Engineer: The binder covers a patch of the FAS1 domain of Arabidopsis fasciclin-like arabinogalactan protein 10 where helices meet loops, mixing hydrophobic side chains, charges and exposed backbone.

The target sequence is: GVSNITGLLEKAGCKTFANLLVSSGVIKTFESTVEKGLTVFAPSDEAFKARGVPDLTNLTQAEVVSLLEYHALAEYKPKGSLKTNKDAISTLATNGAGKYDLTTSTSGDEVILHTGVGPSRLADTVVDETPVVIFTVDNVL

The starting 74-residue minibinder is: MNALQEFLLELIENSKNPEVRKSAKELYRRFRMARIFRSEKEGKKAIKLVISSIKSLPIEGAGKKAEELFKKYQ

Structure prediction before any mutation:
Amino acid sequence: GVSNITGLLEKAGCKTFANLLVSSGVIKTFESTVEKGLTVFAPSDEAFKARGVPDLTNLTQAEVVSLLEYHALAEYKPKGSLKTNKDAISTLATNGAGKYDLTTSTSGDEVILHTGVGPSRLADTVVDETPVVIFTVDNVL
Amino acid sequence: MNALQEFLLELIENSKNPEVRKSAKELYRRFRMARIFRSEKEGKKAIKLVISSIKSLPIEGAGKKAEELFKKYQ
Repeated sequence: GVSNITGLLEKAGCKTFANLLVSSGVIKTFESTVEKGLTVFAPSDEAFKARGVPDLTNLTQAEVVSLLEYHALAEYKPKGSLKTNKDAISTLATNGAGKYDLTTSTSGDEVILHTGVGPSRLADTVVDETPVVIFTVDNVL
Repeated sequence: MNALQEFLLELIENSKNPEVRKSAKELYRRFRMARIFRSEKEGKKAIKLVISSIKSLPIEGAGKKAEELFKKYQ
């Protein structure tokens, strides 16, 4: 199984995201979620430079945790499932409670996530080993 | 990108008044975090409060801009 999520993220060019997961403690939540299934949408380091990325130093600790948890699903949802998905998808942050669940669309072979703050494209698959899949995305959700 | 988000980012990026930039950054934070609230009702309320707070910005036409954004938010 997948045992080193932060190491995989660092190797995939998601060092900022990995560091945030560790410093916030959210990495423990991801690790504890693996048994039920875990999908991660990891913004690349380039994604953190994009227009409109919030200044994380202005967020409370609880807000950072919620933002990071918004990047994960408590289910295994590989690319094929995302491509055929028609329903809103709950994240660890919204967990069935929120208006701002993720939705998806496709453009050719690409999957695009829609979050209410703009689109984010699935780029690379970092790992796809049931019950865990990790993708990189080109915008912070 | 929706109209509220675009307006706040323009203020953050382009306003020469540091108080306006500081206020716009705080409103943008509230906007970005509103979508993570647990209920749709609370999220909608938070966004409406962000729009309402635009009226207090020290910019020309703040009240008119807030009214325009309320209409588009519906």

Analyst: The structures and binding effects here are a prediction model's plausible guesses, not measurements. Binder helix 1 lies against target Arg51, Gly52 and Val117. Helix 2 runs across Pro54, Leu59, Tyr70 and the terminal Leu141, while helix 3 reaches Lys99 and Tyr100. Every residue we discuss below position 50 is the binder's, and every one above is the target's.

Engineer: What does the first trial, R35Q/I36K/K44E, do?

Analyst: Computed binding goes down. On helix 2, Gln35 gives up arginine's contacts with target Tyr70 and Val117 and its hydrogen bond to the Leu141 backbone, bonding to Gly116 instead. Lys36 takes over the Leu141 bond, and Glu44 on helix 3 pairs with target Lys99, but these gains apparently fall short.

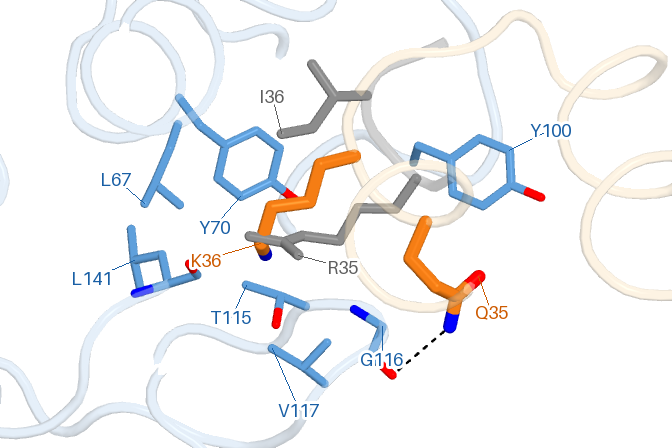
I36K/R35Q, with old side chains gray, new ones orange, and target residues including Tyr70 and Leu141 blue. The close-ups each come from a single predicted structure, whose polar contacts are dashed; some don't hold up in repeat predictions, and the text doesn't count them.

Engineer: And Q5K/E6Q/R35N, again from the start?

Analyst: The calculation disfavors it. On helix 1, Lys5 keeps the bond to target Val117 and Gln6 gains one to Arg51. The short Asn35, however, trades all of arginine's contacts for Gly116, and the binder shifts position.

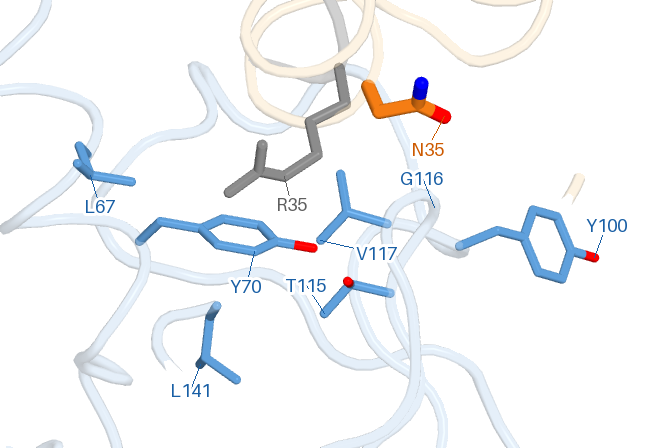
R35N beside target Tyr100, Gly116, Val117 and Leu141.

Engineer: What about E6Q/R32Y/I36L?

Analyst: It is predicted to bind more tightly and becomes the parent sequence. On helix 2, Tyr32 drops arginine's bond to target Gly52 but lies against Leu141 as well as Pro54 and Val117, bonding to the Val140 and Leu141 backbone. Leu36 extends beyond Ser66 to Leu67 and Tyr70. Gln6 makes no lasting contact, so better hydrophobic packing is the likely explanation.

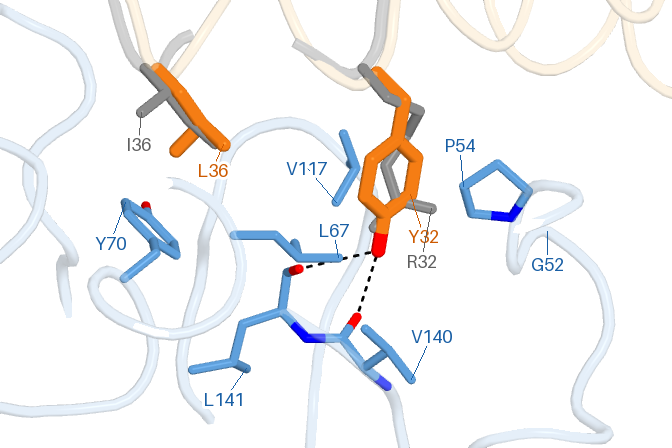
R32Y/I36L among target Pro54, Leu67, Tyr70 and Leu141.

Engineer: How does E10D/M33F compare with that parent sequence?

Analyst: Computed binding is about unchanged, so neither substitution is kept. Asp10 turns a marginal helix 1 contact with target Arg51 into a salt bridge. Phe33 adds Pro54 and Leu67 to methionine's Leu59 and Glu63. Losses elsewhere, including Tyr32's bond to Val140, may offset this.

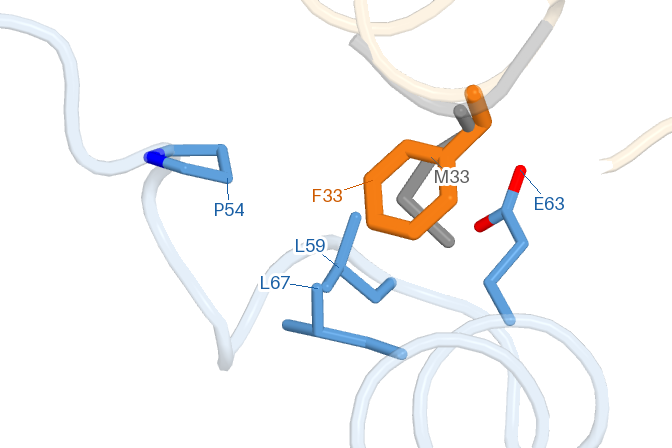
M33F with target Pro54, Leu59, Glu63 and Leu67.

Engineer: And L9V/M33F/R35V/G43S?

Analyst: That is predicted to impair binding. The smaller Val9 withdraws from target Arg51 and Gly52, and Val35 gains Gly116 but cannot make arginine's bond to Leu141. Phe33 keeps methionine's partners, while Ser43 on helix 3, like glycine, only grazes Tyr100.

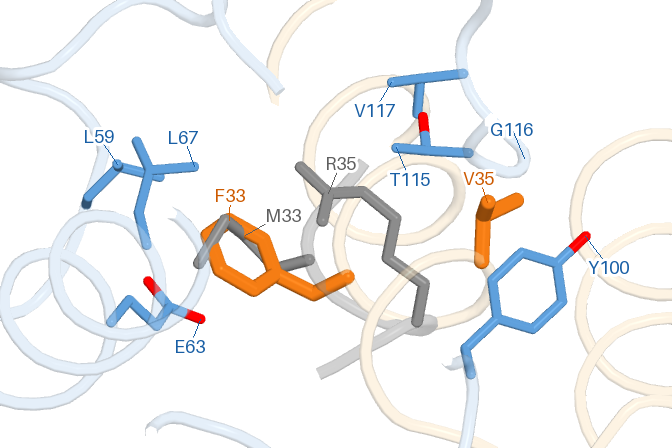
R35V/M33F near target Leu59, Glu63, Gly116 and Val117.

Engineer: What happens with M1E/Y28V?

Analyst: Computed binding falls. Tyr28 on helix 2 rests against target Gly52 and Pro54 and bonds to the Gly52 backbone, whereas valine hardly reaches that loop. Position 1 has little contact either way, which suggests the lost tyrosine matters more.

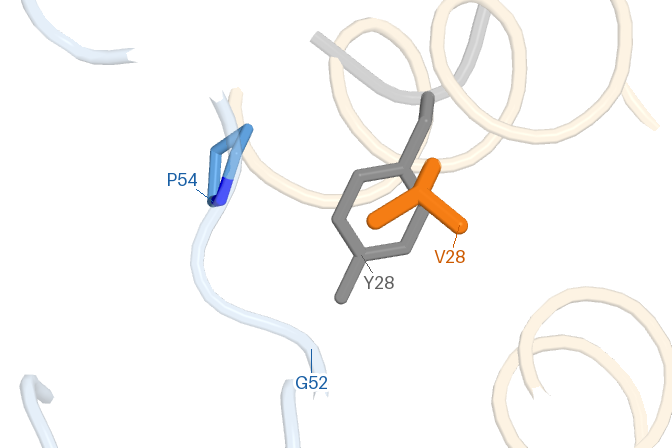
Y28V beside target Gly52 and Pro54.

Engineer: And with M1Y/Y28E/E40R?

Analyst: It is predicted to bind more weakly. Glu28 touches target Gly52 but loses the hydrogen bond, plausibly because a carboxylate cannot donate one as a hydroxyl can. Tyr1 finds Gly116, Arg40 on helix 3 exchanges Lys99 for a backbone bond with Gly98, and binder Gln5 loses its bond to Val117.

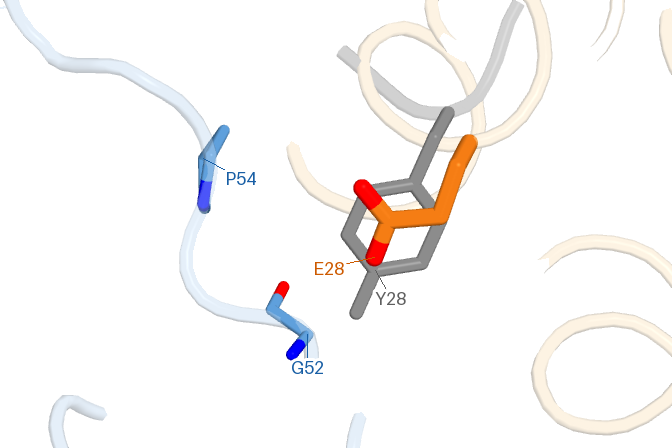
Y28E beside target Gly52 and Pro54.

Engineer: How does L9V/E10D/M33F/G43S fare?

Analyst: The calculation sees little difference, and the parent sequence stays. Val9 holds target Arg51 but loses Gly52, Asp10 pairs with Arg51, Phe33 adds Leu67, and Ser43 settles against Tyr100. Extra contacts need not raise predicted affinity.

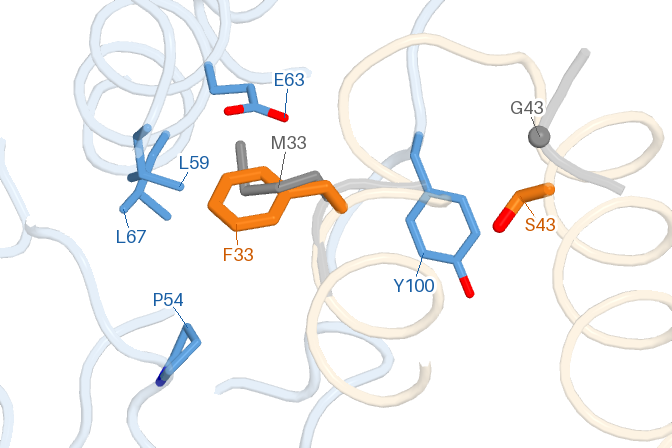
M33F/G43S with target Leu59, Leu67 and Tyr100.

Engineer: What about A34Y/R35Q/E40N/I47L?

Analyst: This trial is disfavored by the calculation. Tyr34 and Leu47 lose their predecessors' faint contact with target Tyr100, and Gln35 loses both Tyr100 and the Leu141 bond. Asn40 moves from Lys99 to Ala97. The whole binder repositions, making the cause hard to assign.

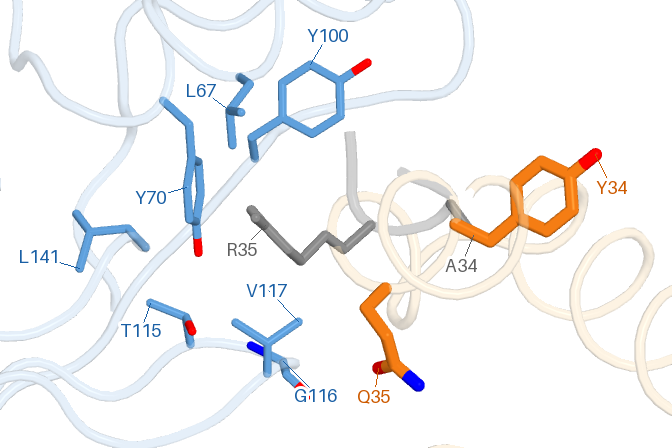
R35Q/A34Y near target Tyr100, Gly116 and Val117.

Engineer: And Q5M/Y32F/M33F/E40W?

Analyst: Computed binding goes down. Without the hydroxyl, Phe32 keeps target Pro54 and Val117 but no longer bonds to Val140 or Leu141. Met5 likewise loses glutamine's bond to Val117. Phe33 gains Pro54 and Leu67, and Trp40 reaches Tyr100, but added bulk seems a poor exchange for those backbone bonds.

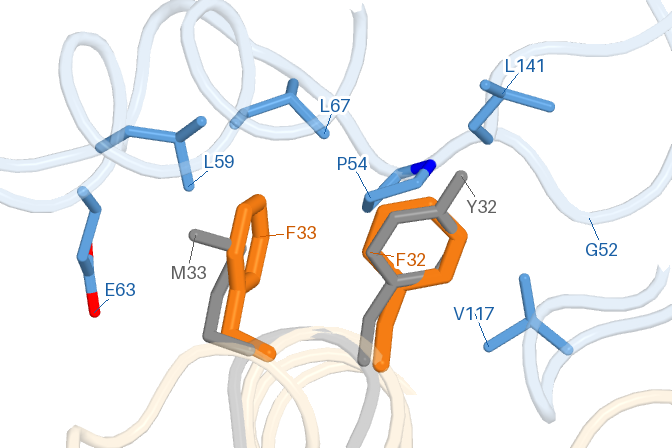
Y32F/M33F among target Pro54, Leu59, Val117 and Leu141.

Engineer: What does M1E/A34F/R35L/R38Q give?

Analyst: Computed binding drops sharply. In the parent sequence, Arg35 bonds to target Leu141, while Met1, Ala34 and loop residue Arg38 only brush the target. The variant cannot be placed reliably, so there are no new contacts to explain the drop.

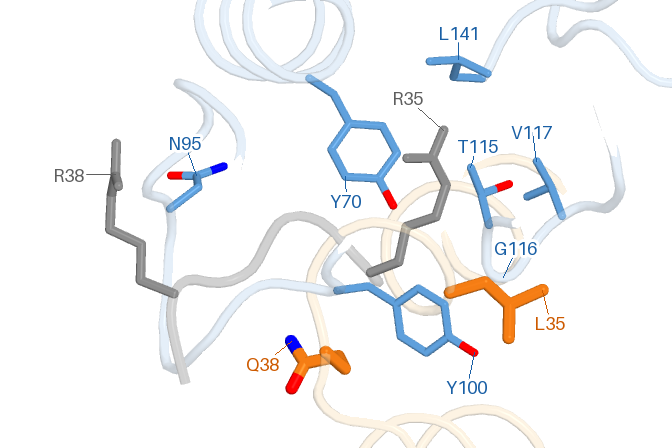
R35L/R38Q with target Asn95, Tyr100, Val117 and Leu141.

Engineer: How about K22E/M33F/R35V?

Analyst: Predicted binding holds level, and nothing is carried forward. Position 22 on helix 2 stays off the target, and Phe33 adds Leu67. Val35 sits against Gly116 and Val117, giving up Tyr100 and Leu141. Perhaps in compensation, binder Leu36 reaches Val117 and binder Phe37 reaches Tyr70 and Ala93.

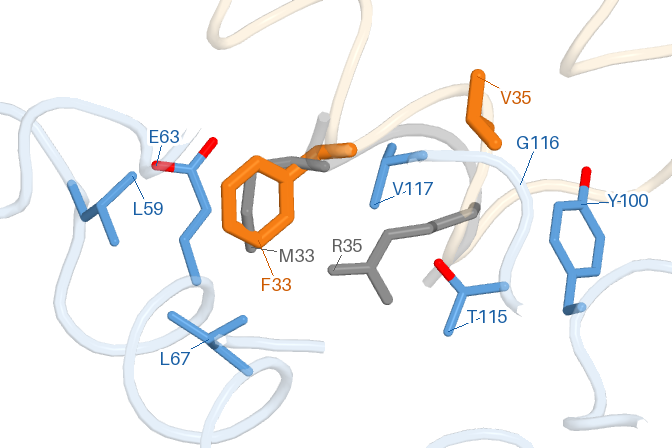
R35V/M33F near target Leu59, Leu67, Gly116 and Val117.

Engineer: And E26D/F31W/M33F/R35V?

Analyst: Computed binding goes up, making this the parent sequence. Val35 again meets target Gly116 and Val117, Leu36 and Phe37 gain Val117 and Tyr70 respectively, and Phe33 keeps Leu59 and Glu63. Trp31 puts a larger ring against Val117, Asp26 edges toward Asn58, and binder Lys25 pairs with Asp55. The previous trial shares M33F/R35V, so E26D/F31W probably makes the difference, though K22E is also absent and no substitution is isolated.

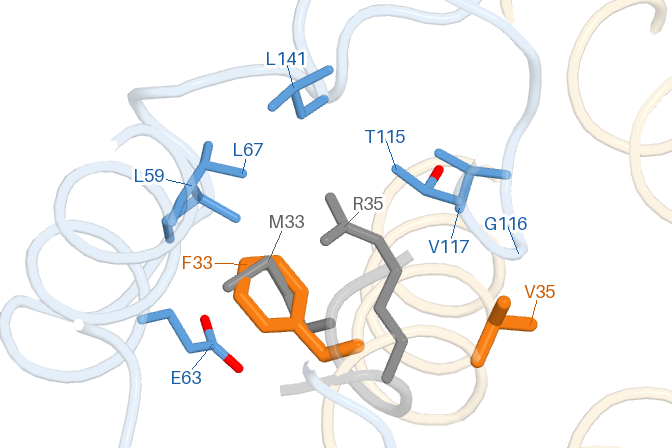
R35V/M33F with target Leu59, Glu63, Gly116 and Val117.

Engineer: What does L9V/P18K/L36I do to it?

Analyst: It is predicted to bind far more weakly. Val9 retreats from target Arg51 and Gly52, and Ile36 loses Thr115. Nearby, binder Tyr32, Val35 and Phe37 lose their packing against Leu141, Val117 and Tyr70 respectively. Isoleucine's branch near the backbone may unsettle this cluster. Position 18 stays clear of the target, though removing its proline could alter helix 2.

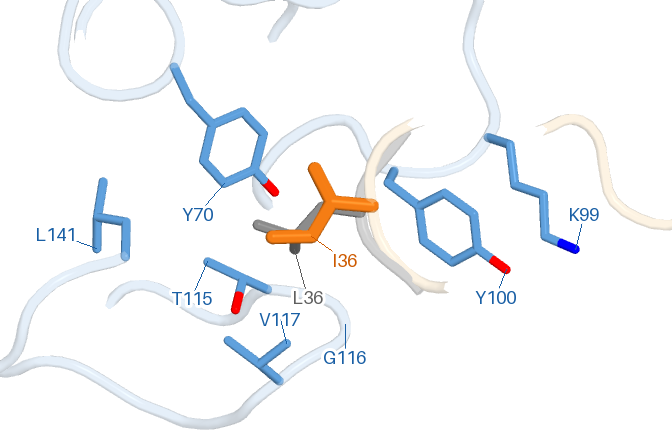
L36I among target Tyr70, Thr115 and Val117.

Engineer: And Q6Y/R29E?

Analyst: The calculation favors it slightly, and it becomes the parent sequence. Glu29 on helix 2 exchanges arginine's salt bridge with target Glu63 for a hydrogen bond to Asn58, whose amide suits a carboxylate partner. Tyr6, like glutamine, only skims Arg51, while binder Glu10 gains a salt bridge there. Either region could supply the small gain.

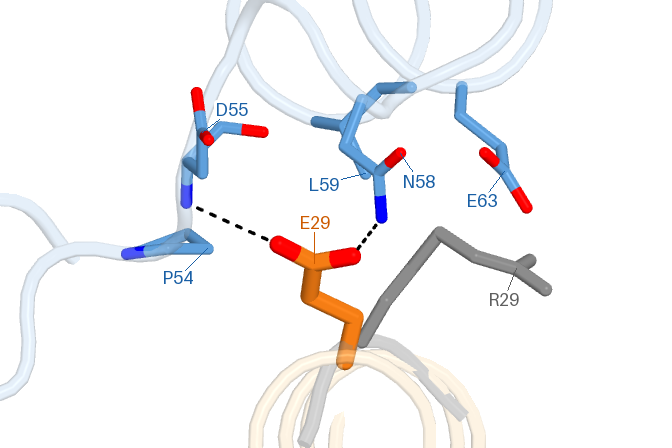
R29E beside target Asn58, Leu59 and Glu63.

Engineer: What about L9V/D26E/E29R/R38L?

Analyst: Computed binding is essentially the same, so the parent sequence stands. Glu26 and Arg29 give up the hydrogen bonds to target Asn58, but Arg29 restores the Glu63 salt bridge. Val9 loosens from Arg51 and Gly52, while the Leu38 backbone bonds to Tyr100. These trades appear to balance.

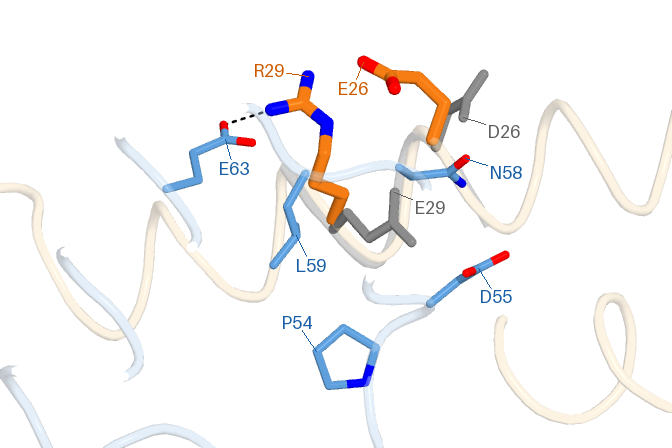
E29R/D26E near target Asn58, Leu59 and Glu63.

Engineer: And E10D/E13Y/Y32W/E40Y?

Analyst: It is predicted to impair binding severely. The substitutions replace Glu10 and Glu13, both paired with target Arg51, along with Tyr32, bonded to Leu141, and the peripheral Glu40. Lost charge or an oversized ring at 32 could be responsible, but no trustworthy arrangement of the complex emerges to settle it.

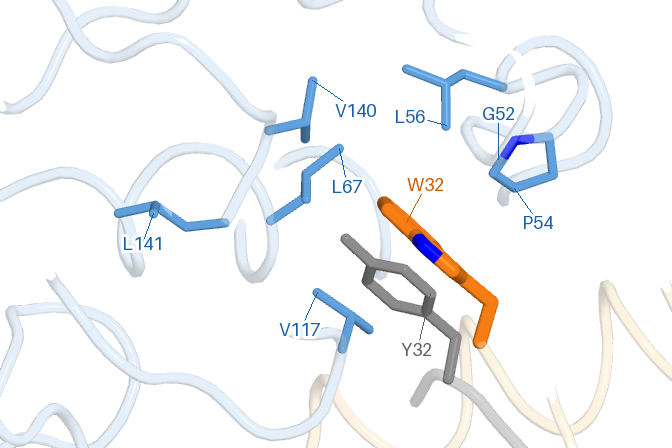
Y32W with target Pro54, Val117, Val140 and Leu141.

Engineer: Which design is best overall?

Analyst: It carries E6Y/E26D/R29E/F31W/R32Y/M33F/R35V/I36L and is predicted to bind far more tightly than the start, with moderate confidence in the modelled interface.

Its sequence is: MNALQYFLLELIENSKNPEVRKSAKDLYERWYFAVLFRSEKEGKKAIKLVISSIKSLPIEGAGKKAEELFKKYQ

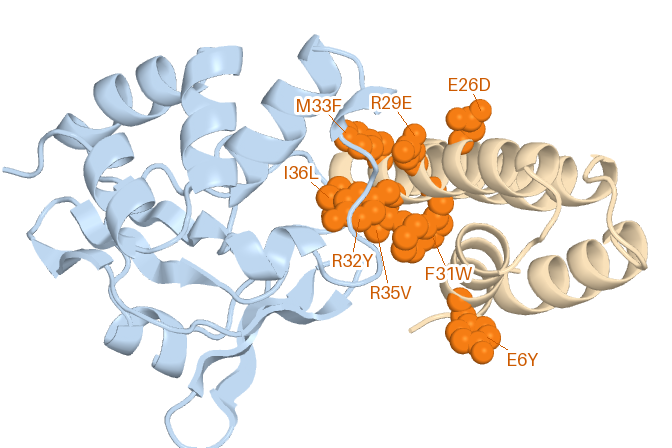
The final complex, with the target pale blue, the binder pale orange and the substituted side chains as orange spheres.

Engineer: So what does this target want from a binder?

Analyst: The predictions favor a hydrophobic face on helix 2, with Trp31, Val35 and Leu36 around target Val117, Phe33 against Leu59, and Phe37 against Tyr70. They also favor tyrosines at 28 and 32, which combine ring packing with hydrogen bonds to the target backbone at Gly52 and Leu141. Around this core, the favored design has Gln5 bonding to Val117, Leu9 and acidic residues at 10 and 13 against Arg51, Lys25 opposite Asp55, and acceptors at 26 and 29 for Asn58, although arginine at 29 does nearly as well.

Because substitutions come in groups, the warnings are inferences. The calculation disfavors designs that replace either of those tyrosines, return Leu36 to isoleucine, or put glutamine, asparagine or leucine at 35. Even valine at 35 appears in an improved design only alongside other helix 2 substitutions, so that face is best judged as a whole.